Scientist: How does a small helical binder cover an oily patch of aromatic, proline and methionine side chains while accommodating the charges around it? That is the problem posed by this site on a YqcC-like domain-containing protein from Gammaproteobacteria.

The target sequence is: MPADIPGLLTDIEQALKALGWWQDAPPSPEALASTQPFCVDTLSLPQWLQFVLLPRLRALVAAGSPLPTRIAVYPMAVESFRGMKEDTQALAEAIAQLDEALSGQRVVRDA

The starting minibinder, of 82 residues, is: SERERFKRLYELQAEFVKAALEEAKEEAKKRGDESKEKIEKLAYEVKDRDGPAFMRKHGISSPKEKKRFSEFFDTLLFFRLN

This is the structural model for those sequences.
Amino acid sequence: MPADIPGLLTDIEQALKALGWWQDAPPSPEALASTQPFCVDTLSLPQWLQFVLLPRLRALVAAGSPLPTRIAVYPMAVESFRGMKEDTQALAEAIAQLDEALSGQRVVRDA
Amino acid sequence: SERERFKRLYELQAEFVKAALEEAKEEAKKRGDESKEKIEKLAYEVKDRDGPAFMRKHGISSPKEKKRFSEFFDTLLFFRLN
Repeated sequence: MPADIPGLLTDIEQALKALGWWQDAPPSPEALASTQPFCVDTLSLPQWLQFVLLPRLRALVAAGSPLPTRIAVYPMAVESFRGMKEDTQALAEAIAQLDEALSGQRVVRDA
Repeated sequence: SERERFKRLYELQAEFVKAALEEAKEEAKKRGDESKEKIEKLAYEVKDRDGPAFMRKHGISSPKEKKRFSEFFDTLLFFRLN
């Protein structure tokens, strides 16, 4: 059966944990309140996934609210992970599948 | 470096989204409809009108960078509206 949105969000969480990028302590309120998009001045992409993306989408699902249909997290993930030693393939794939499920558009994978 | 270029491209888009959203909110107020749906539509109108000149001003010229610019706009607008 196709994965549902909550399941795809769990896949992202599990991939972050497998990489050792899931943290117990949240970033400071100041970092989370950044007006820079993605909090790029205060958060890494893994932190943004854990503390901004996942909670926001989970809240929308829980409320029965419309989910975004114009969203592209995968390109940001690919560029953020470029050149890293860690094997980020599972995380990037989970993000691509989330983008596809939300947008209804095929996401072309980078190599 | 490519990472620094990516970060710079993203920061430029953040600046553009902020300006587009501010204008969209002002226009929505003038029209008497400040719903998220109306503001979103108006923000995309600003992107269509001003995006090309903004990209030229900041050297965003390759097809890859233009595509990233559009993708960042979509994602950033969502998180700023929601």

Colleague: The structures and binding effects are all computed estimates that only experiments could confirm. Each design makes substitutions in the best binder so far, the reference, and is compared with it.

Scientist: What happens with Y10L, A14G and R31E, in helix 1?

Colleague: Binder Y10 rests on target F38, V40 and M76, and A14 on target P37, while binder R31 has no lasting contact. Together they give a large predicted gain and become the reference. Leucine keeps the tyrosine's partners and adds P37, which glycine only grazes; the glutamate stays unengaged. Binder F72 also reaches target F38 and P75, so smaller side chains may let the surfaces settle together.

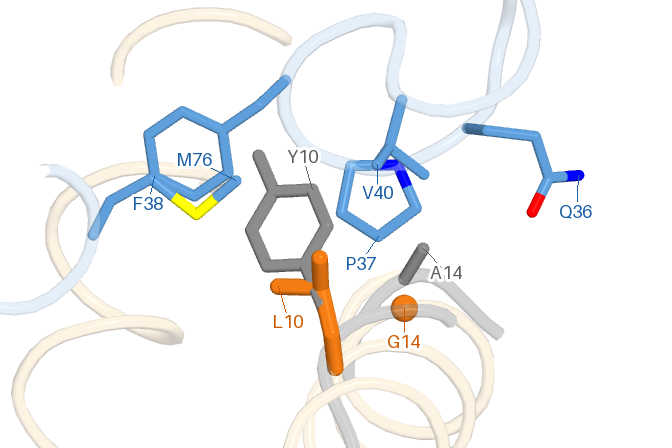
Y10L and A14G, with old side chains gray, new ones orange, and target Q36, P37, F38, V40 and M76 blue. In every panel, a dashed line is a polar contact in that particular model; only those that persist from model to model count as bonds in the text.

Scientist: And D74Y, in helix 3?

Colleague: The aspartate lies against target R70. Replacing it brings a predicted gain, which is carried forward. Tyrosine keeps that contact and adds a hydrogen bond in this model; its ring probably offers the long arginine a broader surface.

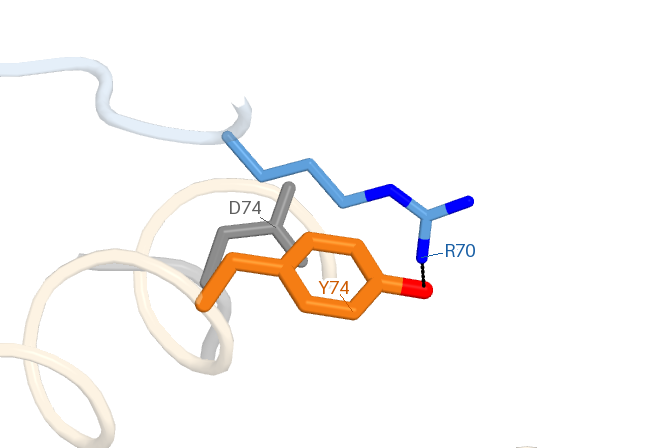
D74Y beside target R70.

Scientist: What about reversing a charge with E2R?

Colleague: In the reference, binder E2, at the start of helix 1, has no stable partner. The result is a predicted gain, and the substitution stays. Arginine forms a salt bridge with target E79, which apparently outweighs lying against the like-charged target R82.

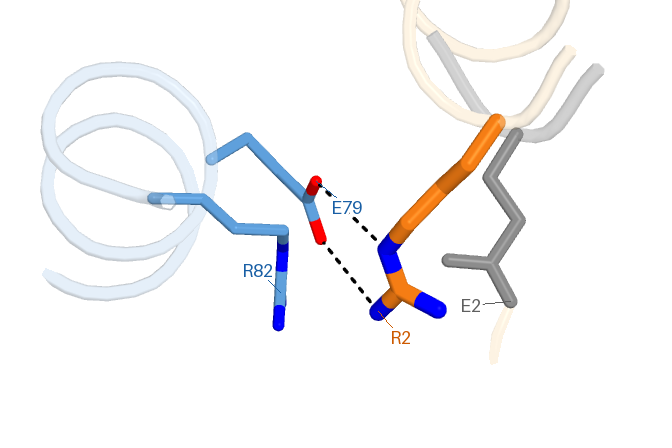
E2R with target E79 and R82.

Scientist: What does R80T do?

Colleague: Binder R80, at the end of helix 3, hydrogen-bonds to the backbone of target T35. A loss is predicted, so the reference stands. Threonine makes no lasting contact and is probably too short to reach that loop.

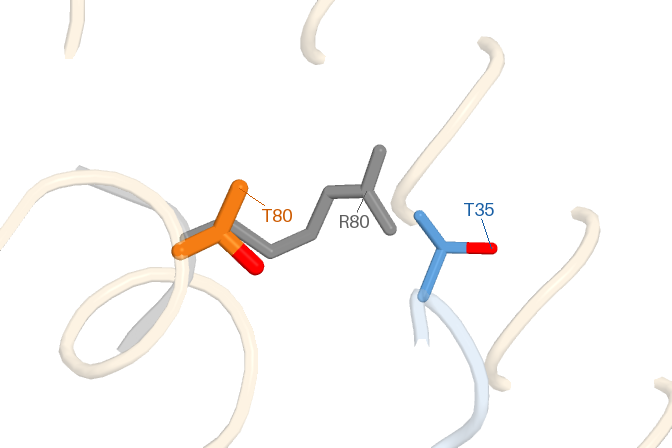
R80T near target T35.

Scientist: Suppose Y74D, T75V and R80A come together?

Colleague: Binder Y74 touches target R70, and R80 holds target T35. Binder T75 meets target F38 and I71 and hydrogen-bonds to the backbone of target A72. This is a predicted loss. Valine still packs but lacks the hydroxyl, and alanine lets go of T35. Both backbone bonds disappear, though the missing tyrosine may share the blame.

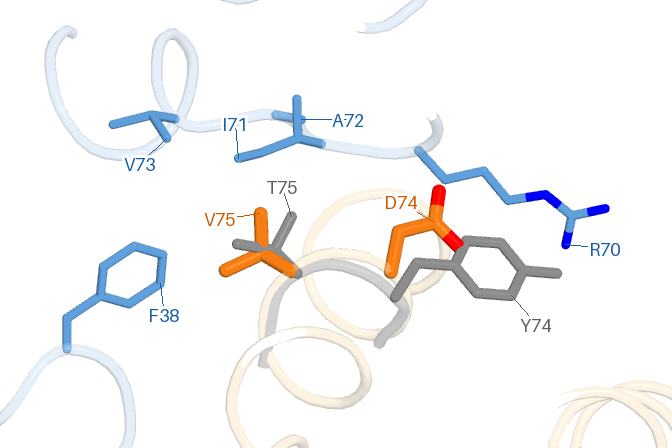
T75V and Y74D among target F38, R70, I71 and A72.

Scientist: How about E71Q, Y74D and L76Q?

Colleague: The old residues touch, respectively, target A72, R70, and the P37 and F38 pair. Predicted binding is essentially unchanged, and the reference is retained. The replacements keep those partners except F38. Since aspartate is the poorer choice at binder position 74 on its own, another substitution may compensate here.

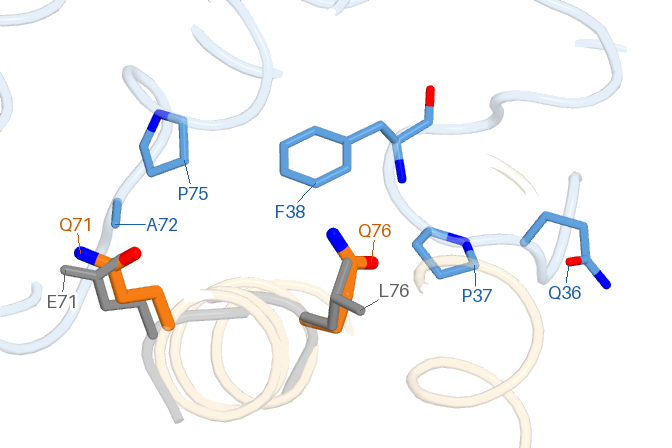
L76Q and E71Q with target P37, F38, A72 and P75.

Scientist: And R2N, G14I and R80Y?

Colleague: Binder R2 pairs with target E79, G14 grazes target P37, and R80 bonds to target T35. The predicted loss is large. The salt bridge and backbone bond vanish, although tyrosine finds target P37 and isoleucine target V40. Binder L10 and F72 both lose packing, suggesting that bulk at position 14 wedges the surfaces apart.

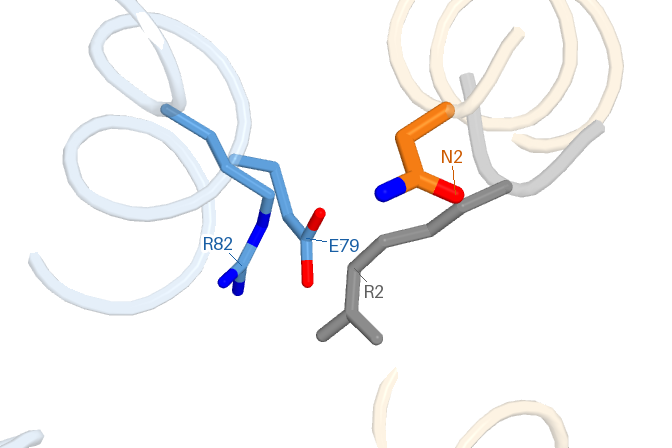
R2N beside target E79 and R82.

Scientist: What comes of R3H, E11Q and Q in place of glutamate at 71, E71Q?

Colleague: Binder R3 brushes target R82, binder E11 has no regular partner, and E71 leans on target A72. A predicted gain makes this the new reference. Histidine is unengaged, binder Q71 keeps its contact, and binder Q11 and K7 now reach target V40. Removing charges beside nonpolar surface may ease burial, but no single substitution can take the credit.

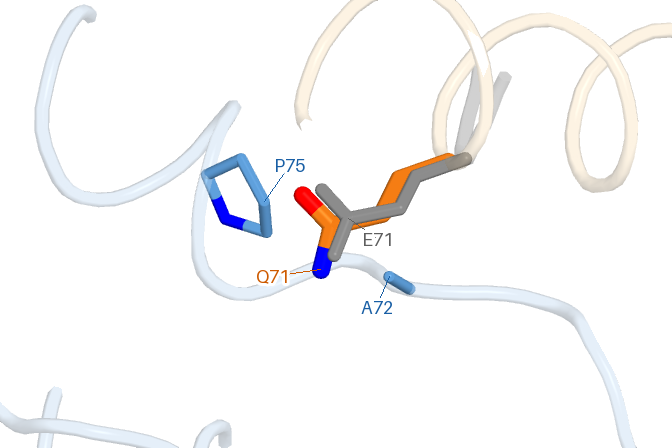
E71Q with target A72 and P75.

Scientist: What about F6S, L10M and F72P?

Colleague: Binder F6 covers target M76 and E79; L10 covers target P37, F38, V40 and M76; and F72 covers target F38, P75 and M76. A large predicted loss follows. Serine disengages, methionine keeps only F38 and V40, and proline only F38. All three abandon M76, and proline may also distort helix 3.

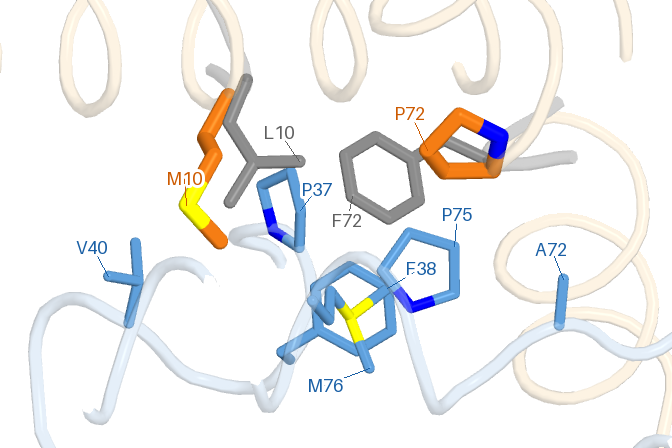
L10M and F72P against target P37, F38, V40, P75 and M76.

Scientist: And F72A alone?

Colleague: That ring spans target F38, P75 and M76. Removing it causes a large predicted loss. Alanine holds none of them, probably leaving a hollow in the hydrophobic centre of the interface.

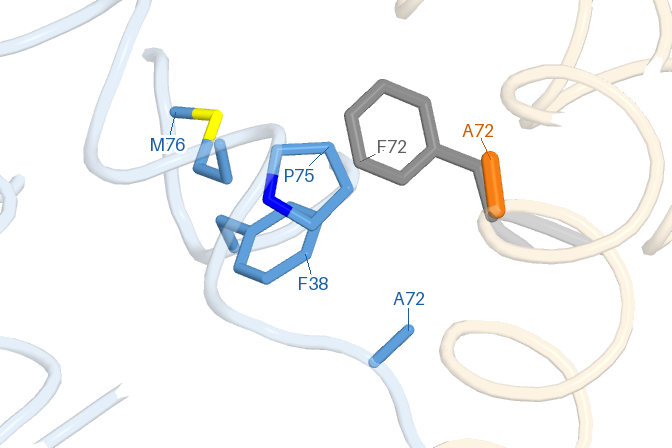
F72A facing target F38, P75 and M76.

Scientist: How do R2D, K64N and F72L fare?

Colleague: Binder R2 and K64 form salt bridges with target E79 and D110, while F72 fills that centre. The design shows a large predicted loss. Both bridges go, although binder R68 picks up D110, and leucine touches only target F38. It seems unable to match the ring's reach, but the charge changes could matter too.

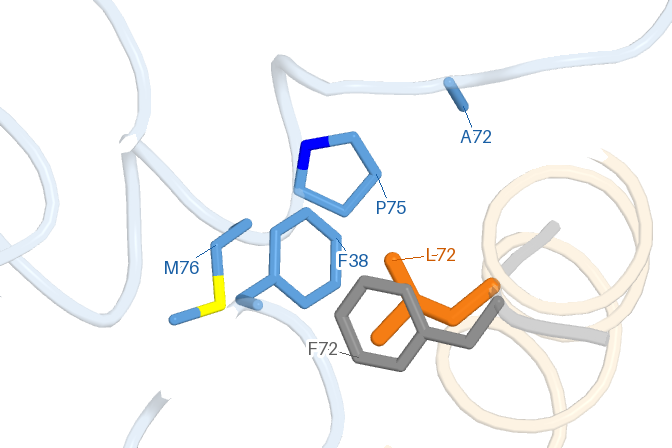
F72L with target F38, P75 and M76.

Scientist: What of L10F, Q71S and Y74Q?

Colleague: Binder L10 sits among target P37, F38, V40 and M76, with Q71 on target A72 and Y74 on target R70. Here the prediction is a large loss. Phenylalanine misses V40, serine hardly reaches A72, and glutamine stays on R70. These modest contact changes do not readily explain the size.

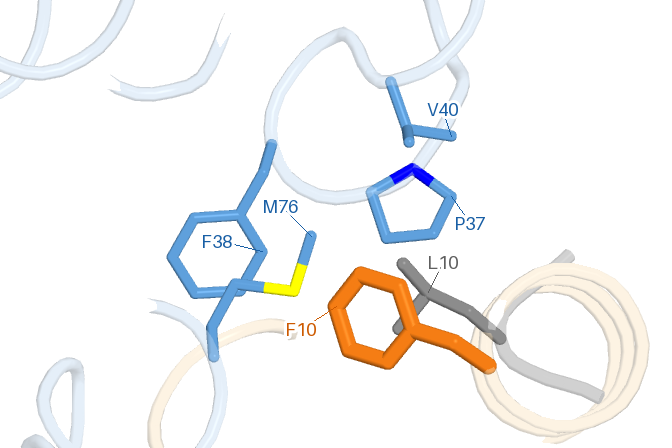
L10F among target P37, F38, V40 and M76.

Scientist: And F6A, G14V and E15Q?

Colleague: Binder F6 lies on target M76 and E79, while G14 and E15 skim target P37 and Q36. They yield a large predicted loss. Alanine gives up M76, valine meets target Q36 and V40, and glutamine remains peripheral. The binder shifts, taking its L10 off target P37 and F38, perhaps through both lost anchoring and crowding at position 14.

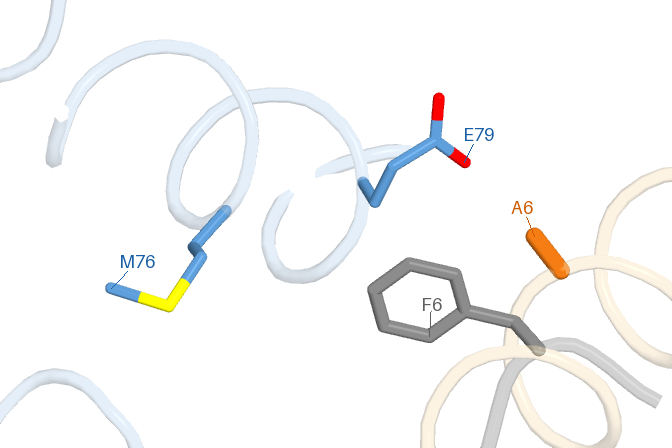
F6A beside target M76 and E79.

Scientist: What happens with F72A, Y74D and L76E?

Colleague: Binder F72 occupies the central patch, Y74 meets target R70, and L76 covers target P37 and F38. A large loss is predicted. Alanine detaches, aspartate remains on R70, and glutamate keeps only P37. Charge beside that nonpolar loop may hurt, but F72A is already very costly alone.

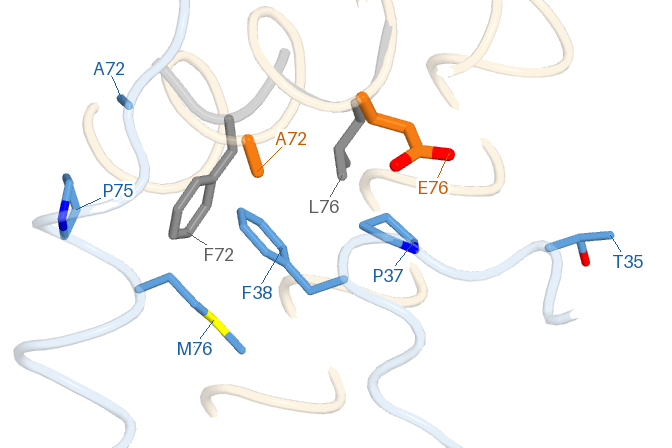
L76E and F72A with target P37, F38, P75 and M76.

Scientist: How about R2Q, F6S and L10W?

Colleague: Binder R2 pairs with target E79, F6 covers target M76 and E79, and L10 links M76 with the target loop around F38. The outcome is a large predicted loss. The binder repositions and glutamine forms no salt bridge, though serine hydrogen-bonds to E79. Tryptophan reaches target L45 and W48 and bonds to the backbones of target V40 and L43. These new contacts apparently cannot replace the earlier fit.

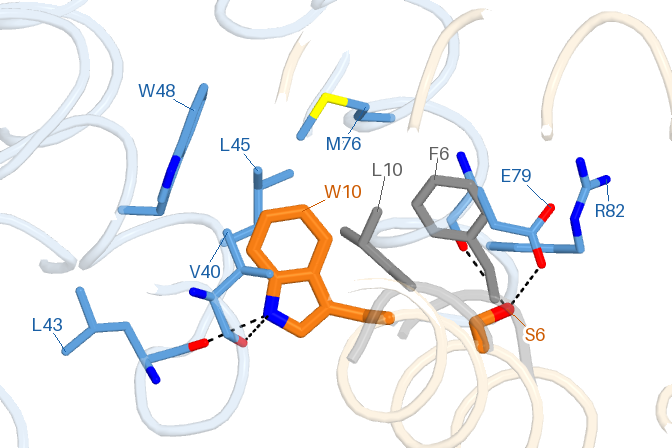
L10W and F6S, with the old binder overlaid on the new pose, near target V40, L43, L45, W48, M76 and E79.

Scientist: And R2I, F72Y and Y74Q?

Colleague: Binder R2 engages target E79, F72 spans target F38, P75 and M76, and Y74 rests on target R70. This comes out as a predicted loss. Isoleucine disengages and glutamine keeps R70, while the new tyrosine preserves the ring contacts and bonds to the backbone of P75. The cost may therefore lie at binder positions 2 and 74, though F72Y is not isolated.

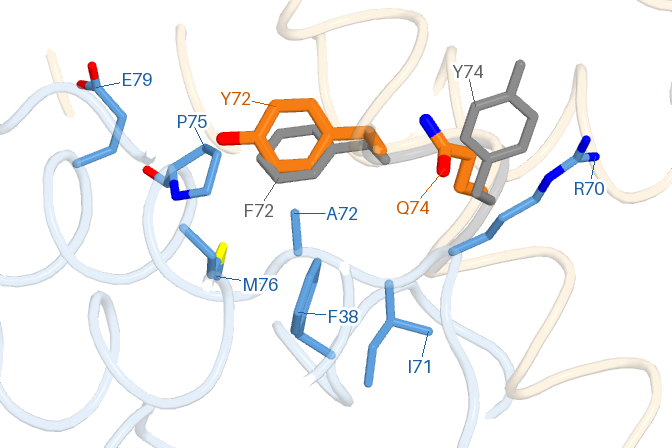
F72Y and Y74Q with target F38, R70, P75 and M76.

Scientist: What do R2E, Q71E and Y74D give?

Colleague: The old residues contact target E79 and R82, A72, and R70, respectively. The three acids bring a large predicted loss. Packing on A72 and R70 persists, but binder position 2 loses its salt bridge, as does binder K64. Added negative charge probably suits a site bearing target E79 and D110 poorly.

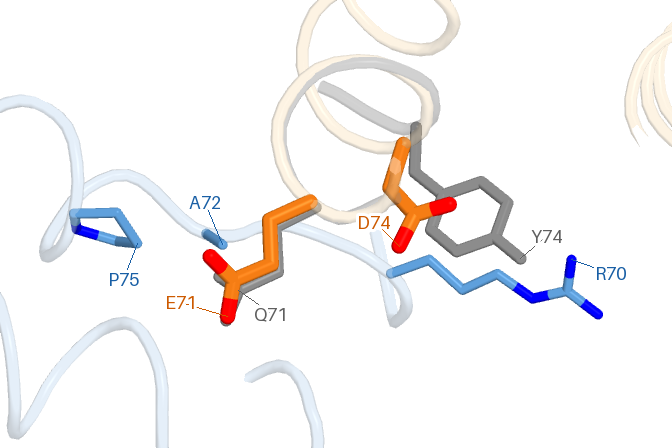
Q71E and Y74D near target R70, A72 and P75.

Scientist: Which design is best overall?

Colleague: The one carrying E2R, R3H, Y10L, E11Q, A14G, R31E, E71Q and D74Y. It shows a large predicted gain over the start, with a confidently modelled interface.

Its sequence is: SRHERFKRLLQLQGEFVKAALEEAKEEAKKEGDESKEKIEKLAYEVKDRDGPAFMRKHGISSPKEKKRFSQFFYTLLFFRLN

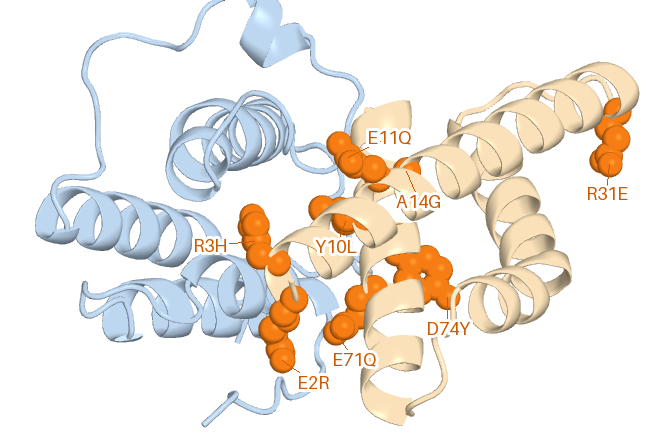
The final complex, with the target pale blue, the binder pale orange, and side chains that differ from the start as orange spheres.

Scientist: So what does this target want from a binder?

Colleague: The predictions favor a hydrophobic centre over target F38, P75 and M76, built around an aromatic ring at binder position 72. Combined substitutions also point to phenylalanine at 6, leucine at 10 and glycine at 14. Binder F78 and F79 cover further nonpolar surface, but are never varied.

Around that centre, single substitutions support binder R2 for target E79, binder Y74 for target R70, and binder R80 for the backbone of target T35. Less directly, the predictions favor threonine's hydroxyl at binder position 75 and neutral glutamines at 11 and 71. They disfavor removing the rings at 6 or 72, adding bulk at 10 or 14, shortening the side chain at 80, and placing acids at 2 or 74.